The starting design is an antibody Fv set against a cupin from Halobacteria.

Target sequence: MTLDAGEAVAAHDHPEREIVLYLIEGAIELTLDDEEYDLTAGDIVRFDGRREVSPRAIEPSVALILLAERSSD

Starting design: VH: EVQLLESGGGLVQPGGSLRLSCAASGFTFSGYSMSWVRQAPGKGLEWVSAIGNRGRRIYYADSVKGRFTISRDNSKNTLYLQMNSLRAEDTAVYYCVKSGEGDGDDGYKALASWGRGTTVTVSS VL: QSVLTQPPSVSEAPGQRVTIACSGSSSIDDDTDVSWYQQLPGKAPTLLIYYNDERASGVSDRFSGSKSGTSASLAISGLQSEDEADYYCAARDKSTRAWVFGGGTKVTVL

The two are predicted to dock like this:
């Protein structure tokens, strides 16, 4: 995922997935439901895909996003 | 252990004001959204208001919009509810509620941890 | 206006199974996350079930949740006297972001 400064992805979810976001470059404000987090390069976040996620780039950003199946437990 | 301790309830006349506080401990308060939920005597639960972890995302039940103000002070681990223009129908036990269980990455869309409540009575 | 409807009461003998319906044709759909709360007499509510069917930490596996269509259900198997309580469903309205509770169901163990 690449985002230009000020670019945001609208709030969405990934039901039945577990999400890992690794911020490779830049800075992102990550919104999960009603909660906001500041990420900088090197940060890794893991969250339940049933949460509504909306990243917004503070500066040009590159992130790796992994979507894993939640098939057990 | 998550602990939520409400205070500031009491007896007040219609049209009066009260400020509720909720002292939070046992988790990283600034990481979680919070709610107020109330329960009138002999009645069910009614959600009142919610506030995001940074105090920017704020929501109210229609019944309290314009009269109640939710706020938080993350440096004091405290949630507030300012209640103005109180009416008899605002009489209830008011609960402080944390989103998600415990402390960690698992912020759930659920009203996970509840305080013991503080009682507000609006009576002439 | 979002509404979640529950039966006002249910009763069963010890050891039996009860189910509590939570209906909301305008409040519950495929994207809705339903949670369930237990309120013992004189106590604050506690979370039982979130995300439709996930048990909160420390909740007995006698409690289970499900959702289908515009209805959700809480089941209590192996009913015990300590299960006598009021039970509430809740969901979040997508348009207003407000939480909505059902009216509550009183469970009586006969």
């Amino acid at each position: 995922m690449t985002l230009d400064a000020g670019e945001a992805v609208a709030a969405h979810d990934h039901p039945e997935r577990e999400i890992v976001l690794y911020l490779i470059e830049g800075a992102i404000e990550l919104t999960l439901d009603d909660e906001e987090y500041d990420l900088t390069a090197g940060d890794i976040v893991r969250f339940d895909g049933r949460r509504e996620v909306s990243p917004r780039a503070i500066e040009p950003s590159v992130a790796l996003i992994l979507l894993a199946e939640r098939s057990s437990d | 252990e998550v602990q939520l301790l409400e205070s500031g309830g009491g007896l007040v006349q219609p049209g009066g004001s009260l400020r509720l506080s909720c002292a939070a401990s046992g988790f990283t308060f600034s990481g979680y959204s919070m709610s107020w939920v109330r329960q009138a005597p002999g009645k069910g639960l009614e959600w009142v208001s919610a506030i995001g972890n940074r105090g920017r995302r704020i929501y109210y039940a229609d019944s309290v919009k314009g009269r109640f103000t939710i706020s938080r002070d993350n440096s004091k681990n405290t949630l507030y509810l300012q209640m103005n223009s109180l009416r008899a129908e605002d009489t209830a036990v008011y609960y402080c509620v944390k989103s998600g269980e415990g402390d960690g990455d698992d912020g759930y869309k659920a009203l996970a941890s509840w305080g013991r409540g503080t009682t507000v009575t609006v009576s002439s | 206006q979002s509404v979640l409807t529950q039966p006002p009461s249910v009763s069963e003998a010890p050891g039996q199974r009860v189910t509590i319906a939570c209906s909301g044709s305008s409040s519950i759909d495929d994207d809705t996350d339903v949670s369930w709360y237990q309120q013992l007499p004189g106590k604050a509510p506690t979370l039982l079930i979130y995300y439709n069917d996930e048990r909160a930490s420390g909740v007995s596996d006698r409690f289970s949740g499900s959702k289908s269509g515009t209805s959700a259900s809480l089941a209590i198997s192996g009913l015990q006297s300590e299960d006598e309580a009021d039970y509430y469903c809740a969901a979040r309205d997508k348009s207003t972001r407000a939480w909505v509770f059902g009216g509550g169901t009183k469970v009586t163990v006969l």

The structures and binding changes described here all come from computation, and none has been measured. Binder residues carry H: for the heavy chain or L: for the light, while target residues have no prefix. Numbering is sequential along each chain.

The Fv sits over an acidic stretch of the target. From CDR-H2, H:R54, H:R56 and H:R57 form salt bridges among E29, E36 and D38, while CDR-H1 makes backbone hydrogen bonds to E35 and Y37. In CDR-H3, H:K109 rests against target D33. The light chain pairs L:R92 with D34 and L:R97 with both D34 and E52, and it meets the basic loop residue R50 with L:Y51 and L:E54.

## Candidate 1: H:Y32L and L:Y51E

With H:Y32L and L:Y51E, predicted binding moves downward from the starting design. Beforehand, H:Y32 in CDR-H1 only grazes target E35, and L:Y51 in CDR-L2 lies against R50. The candidate cannot be placed on the target with confidence. Losing an aromatic face beside the arginine may matter, but either replacement could be responsible. The starting design remains the running best.

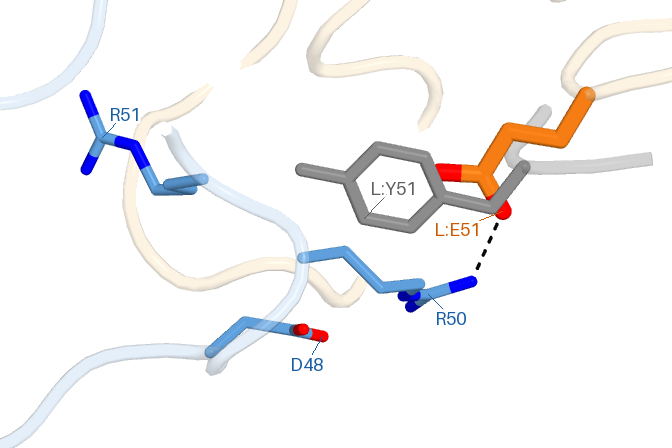
L:Y51E beside target D48, R50 and R51, with the old side chain gray, the new one orange and target residues blue. Dashes in these pictures mark polar contacts in a single prediction; some don't hold up in repeat predictions, and the text doesn't count them.

## Candidate 2: H:R57K and H:D105I

The binder carrying H:R57K and H:D105I is predicted to outperform the running best. In CDR-H2, H:K57 stays against target D34 but gives up the arginine's salt bridge to E36. In CDR-H3, H:D105 hardly reaches R46 and R51, whereas H:I105 settles onto target L32, Y37 and V45 and makes a backbone hydrogen bond to R51, as its neighbor H:G104 now does too.

Covering a hydrophobic patch with a branched, nonpolar side chain is a plausible source of the gain, though neither replacement is tested alone. Both are carried forward.

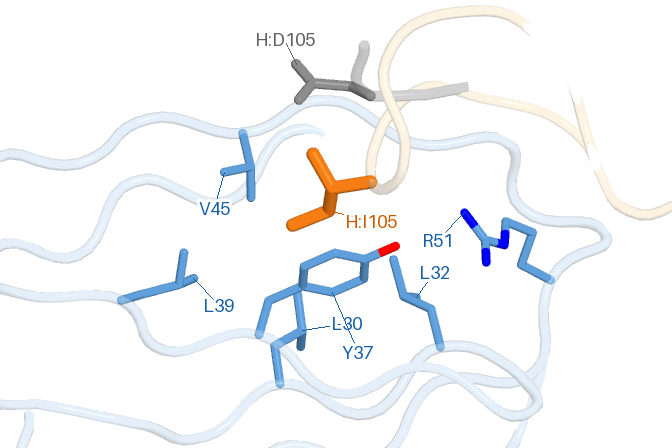
H:D105I near target L32, Y37, V45 and R51, with the old binder laid onto the new pose.

## Candidate 3: H:R56K and H:I105W

After H:R56K and H:I105W, the computed affinity is far lower. In the running best, H:R56 pairs with target E29 despite lying near the target's own R56, and H:I105 covers the hydrophobic patch. No reliable pose emerges for the candidate. Tryptophan may be too bulky for the isoleucine's place, or lysine may reach E29 less well. Neither is kept.

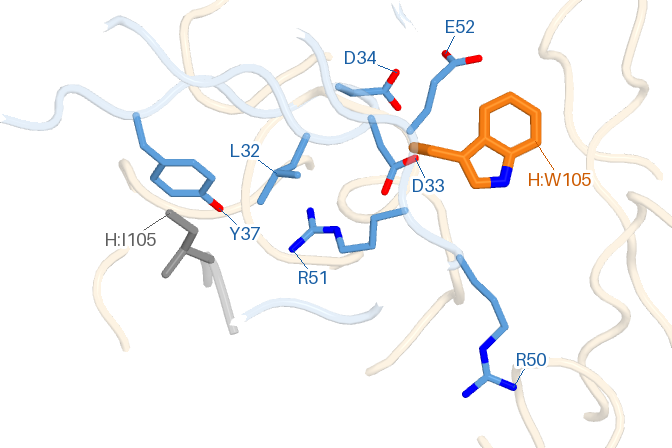
H:I105W near target L32, Y37 and R51, with the candidate laid onto the earlier design's pose.

## Candidate 4: H:S33D and H:Y59F

Together, H:S33D and H:Y59F greatly weaken modelled binding. H:S33 in CDR-H1 sits against target E35 and hydrogen-bonds to it, while H:Y59 in CDR-H2 only brushes D34. The new contacts are too uncertain to read. An aspartate would likely be repelled by E35, although the lost tyrosine hydroxyl may also contribute. The running best stands.

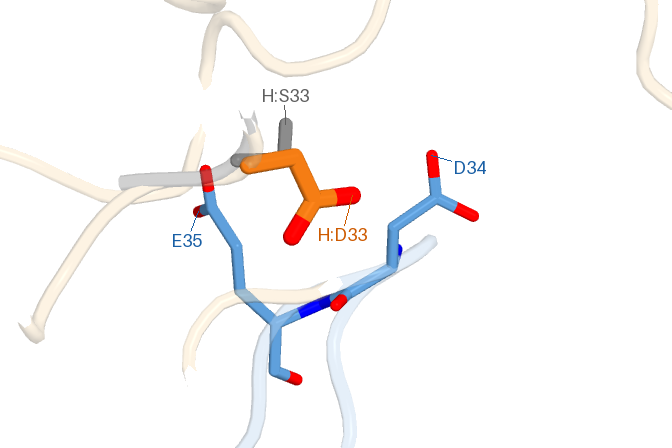
H:S33D near target D34 and E35, with the candidate laid onto the earlier design's pose.

## Candidate 5: H:S33G and H:K109R

Following H:S33G and H:K109R, the target is expected to be bound about as well as by the running best. Glycine keeps the backbone hydrogen bond to E35 but loses the serine's other contacts there. H:K109 touches target D33 and pairs with E35; the arginine instead pairs with D33 and hydrogen-bonds to the backbone of R50. Gains and losses may cancel, and neither replacement is adopted.

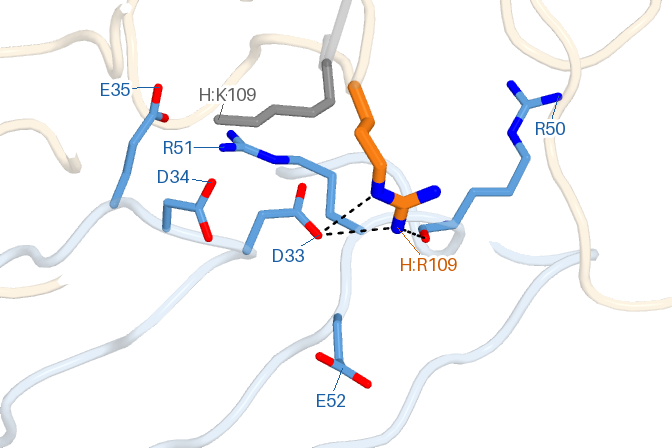
H:K109R among target D33, D34, E35 and R50.

## Candidate 6: H:R54M and L:Y51T

For H:R54M with L:Y51T, the direction of predicted binding is steeply downward. H:R54 forms salt bridges with target E29 and D38 and a hydrogen bond to the backbone of E36, while L:Y51 rests on D48 and R50. Methionine offers length without charge, and threonine lacks the ring's reach. Either loss could be costly, but the candidate yields no trustworthy pose and is set aside.

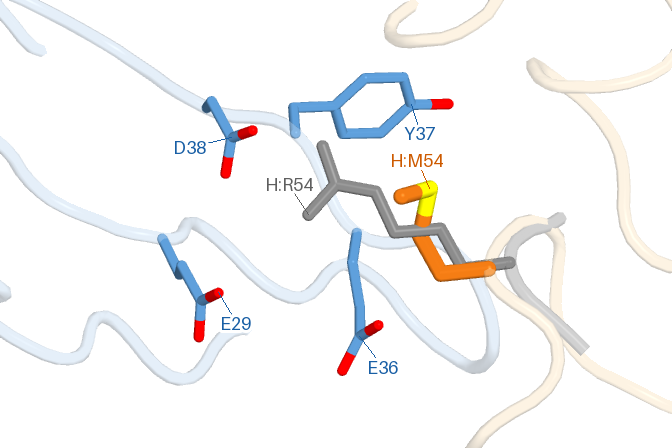
H:R54M beside target E29, E36, Y37 and D38.

## Candidate 7: L:D33Y

Carrying L:D33Y alone, this binder surpasses the running best in computed binding. The aspartate in CDR-L1 scarcely meets target R50, whereas the tyrosine lies against it. L:E54 also regains close contact with R50, and L:Y51 leaves D48.

Here the credit belongs to a single replacement. An aromatic ring offers a broad surface to arginine's flat guanidinium group, which probably serves better than an opposite charge at the edge of contact. L:D33Y joins the running best.

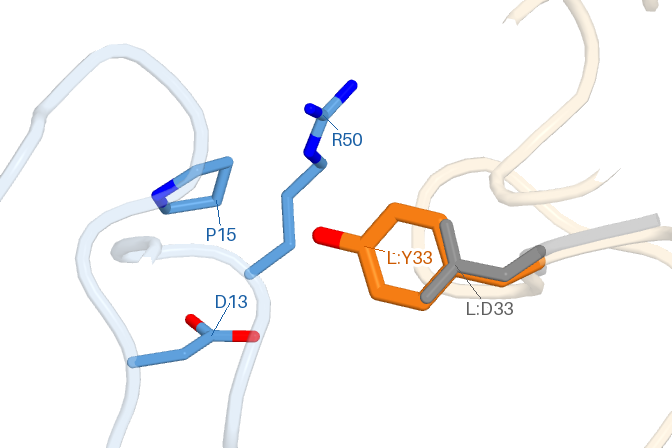
L:D33Y near target D13, P15 and R50.

## Candidate 8: L:Y51R

After L:Y51R, the predicted affinity is much lower. The tyrosine's packing against target R50 gives way to salt bridges with E18 and D48, close to the like charge of R70. The heavy chain gains some contacts, but H:R54 leaves Y37, H:I105 leaves F47 and H:K109 loses its bridge to E35. The new charge pairs apparently fail to repay the repulsion and lost contacts, so the tyrosine stays.

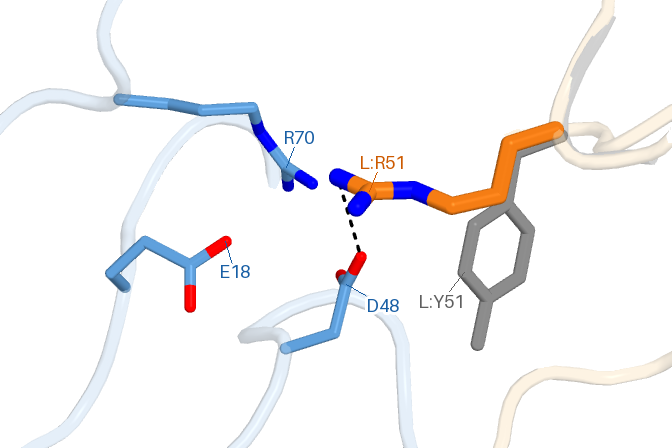
L:Y51R near target E18, D48 and R70, with the old binder laid onto the new pose.

## Candidate 9: H:Y32W and L:K94R

Placing H:Y32W and L:K94R in the binder strengthens its modelled binding. Where H:Y32 only skims target E35, the larger tryptophan rests on both E35 and R51. In CDR-L3, L:K94 has no stable partner, but the arginine forms salt bridges with D13 and E52. Elsewhere, H:R56 gains a bridge to E36, and H:K109 gains one to D34 while leaving the like-charged R51.

Both new side chains seem to span gaps that the old ones leave open, though their contributions cannot be separated. Both are carried forward.

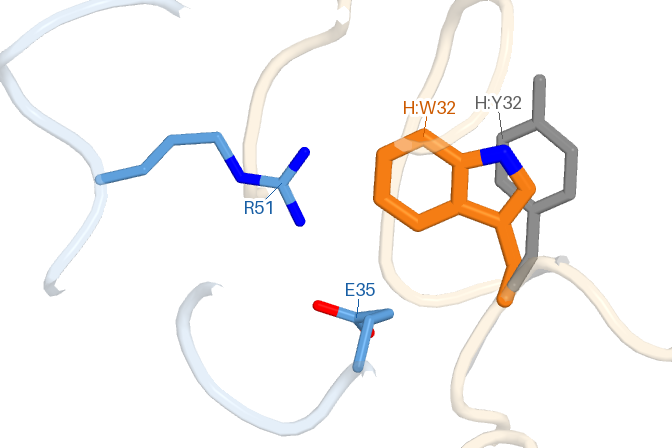
H:Y32W beside target E35 and R51.

## Candidate 10: H:D106E and L:D30E

Following H:D106E and L:D30E, predicted binding is about that of the running best. In CDR-H3, H:E106 keeps the aspartate's salt bridge to target R46 and adds packing against it. Position L:30 in CDR-L1 has no lasting contact either way. Both replacements preserve charge, which may explain the tie, and neither is kept.

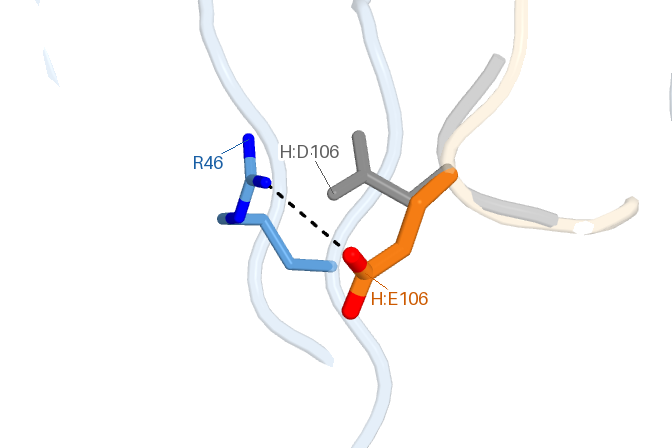
H:D106E beside target R46.

## Candidate 11: H:G31E

With H:G31E, computed binding shows no clear shift. This CDR-H1 position hydrogen-bonds to target Y37 through its backbone, which glutamate can do just as glycine does. The added side chain finds no partner of its own, and the running best retains glycine.

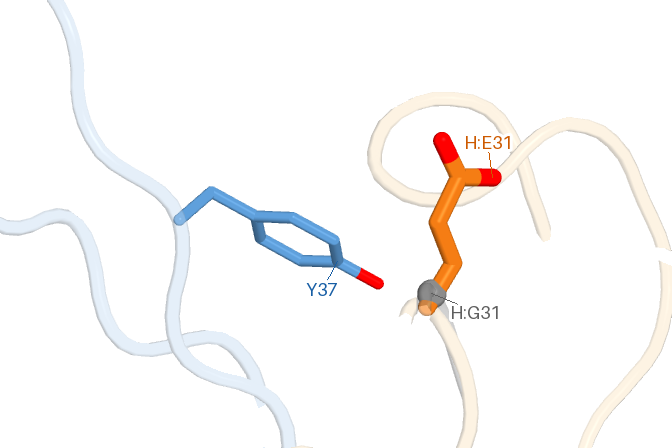
H:G31E beside target Y37.

## Candidate 12: H:D106E and L:D31S

The binder bearing H:D106E and L:D31S roughly matches the running best in predicted binding. The glutamate again preserves the bridge to target R46 and lies against it. In CDR-L1, neither L:D31 nor the serine engages the target steadily, so that charge appears dispensable. The running best is unchanged.

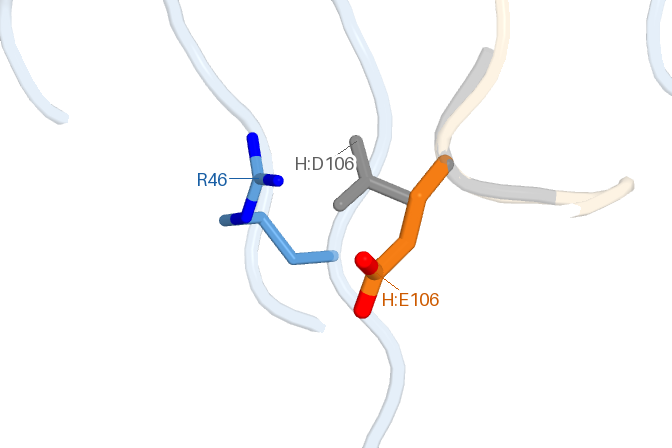
H:D106E with target R46.

## Candidate 13: H:D106E

After H:D106E alone, the modelled affinity is about the same. Either acid forms the salt bridge to target R46. Isolating the replacement suggests that this pairing tolerates an extra methylene group without profiting from it. Aspartate stays.

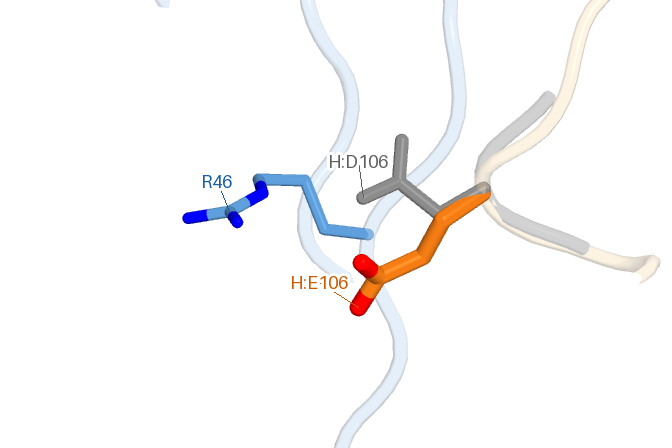
H:D106E next to target R46.

## Candidate 14: H:D106E and L:A98R

Combining H:D106E and L:A98R leaves predicted binding essentially as is. This time the salt bridge to target R46 fades to a glancing contact, hinting that it contributes little. In CDR-L3, L:R98 finds no steady partner, like the alanine before it. Extra positive charge seems of little use unless it reaches an acid. Neither replacement is adopted.

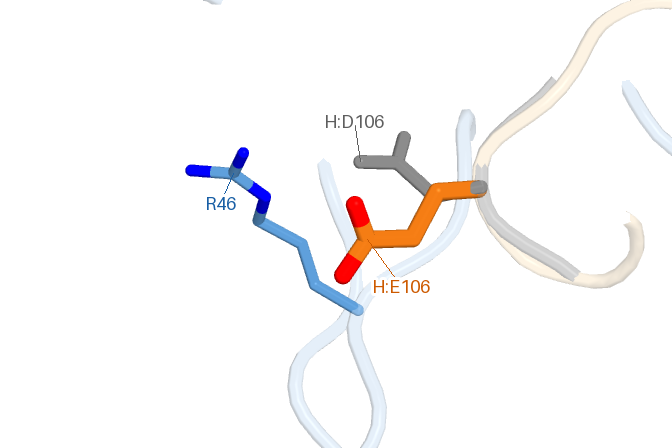
H:D106E near target R46.

## Candidate 15: L:Y51R

Following L:Y51R, now in a binder that includes H:W32 and L:R94, the target is expected to be bound far worse than by the running best. The arginine again trades packing on target R50 for a bridge to D48 near R70. L:Y33 gains contacts with D48, but L:E54 loses its packing on R50, as do H:R54 on Y37 and H:K57 on E36. The same result in two backgrounds suggests that arginine suits this position poorly, and it is dropped.

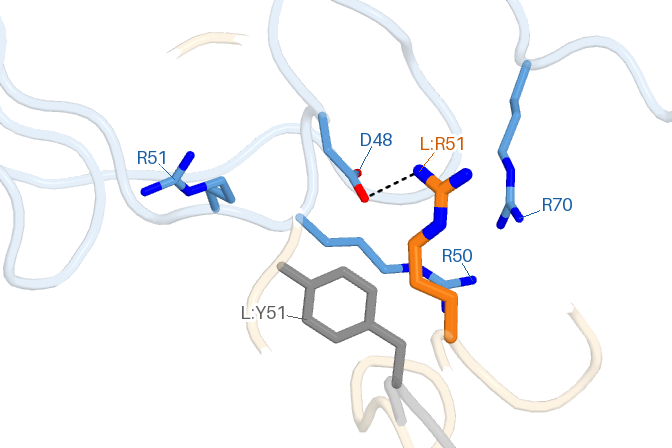
L:Y51R among target D48, R50, R51 and R70.

## Candidate 16: H:K109F and L:R97Y

With H:K109F and L:R97Y, computed binding heads downward. Phenylalanine lies against target D33 and D34 but cannot make the lysine's salt bridges to D34 and E35. In CDR-L3, tyrosine merely grazes E52, which L:R97 pairs with. H:W32 also loses its packing, and H:I105 slips from F47. Neutral rings appear to be poor substitutes for cations beside these acids, though the cost of each is unknown. The running best stands.

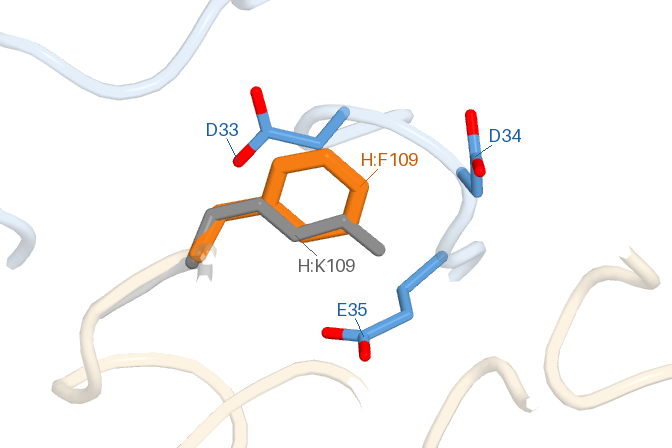
H:K109F beside target D33, D34 and E35.

## Candidate 17: L:D30E and L:D31S

The binder with L:D30E and L:D31S is predicted to bind about as well as the running best. Neither CDR-L1 position holds a steady contact before or after, which fits their earlier tolerance of change. Neither replacement is carried forward.

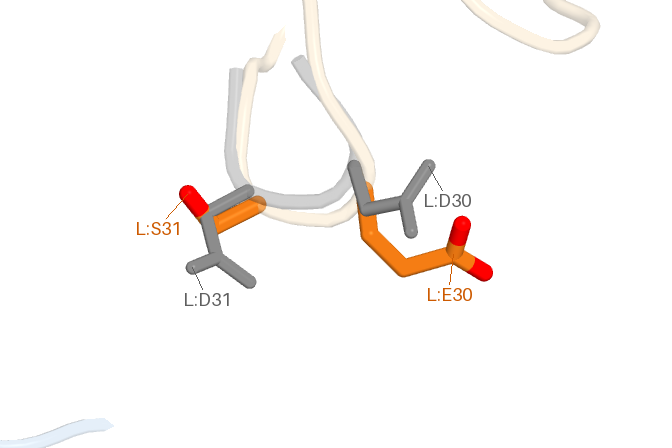
L:D30E and L:D31S, with no target residue close enough to be drawn.

## The resulting design

The overall best is candidate 9, which carries H:Y32W, H:R57K, H:D105I, L:D33Y and L:K94R. It is predicted to bind far better than the starting design, and its interface is modelled with confidence.

Final design: VH: EVQLLESGGGLVQPGGSLRLSCAASGFTFSGWSMSWVRQAPGKGLEWVSAIGNRGRKIYYADSVKGRFTISRDNSKNTLYLQMNSLRAEDTAVYYCVKSGEGDGIDGYKALASWGRGTTVTVSS VL: QSVLTQPPSVSEAPGQRVTIACSGSSSIDDDTYVSWYQQLPGKAPTLLIYYNDERASGVSDRFSGSKSGTSASLAISGLQSEDEADYYCAARDRSTRAWVFGGGTKVTVL

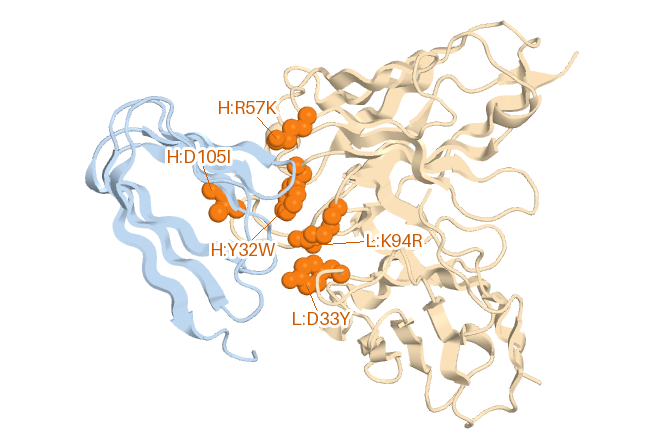
The whole final complex, with the target pale blue, the binder pale orange and the side chains that differ from the start as orange spheres.

## What this target wants

The predictions favor positive side chains that directly reach the target's acids: H:R54 and H:R56 along E29, E36 and D38, H:K109 at D34 and E35, L:R92 at D34, L:R94 at D13 and E52, and L:R97 at E52. Lysine serves at H:57. Backbone hydrogen bonds tie CDR-H1 and CDR-H2 to the strand from E35 to Y37, with a small, neutral residue favored at H:33.

They also favor well-fitted packing among those charges: isoleucine at H:105 on target L32, Y37, V45 and F47, tryptophan at H:32 across E35 and R51, and tyrosines at L:33 and L:51 against R50, which L:E54 pairs with. Of the retained replacements, only L:D33Y is tested alone.

The replacements tried at H:31, H:106, L:30, L:31 and L:98 barely alter predicted binding. The clearest thing to avoid is arginine at L:51, despite its new salt bridges, and every candidate that removes this tyrosine has weaker predicted binding. With less certainty, since the evidence comes from paired replacements, the predictions also disfavor an acid at H:33, a bulky ring at H:105 and loss of the positive charge at H:54, H:109 or L:97.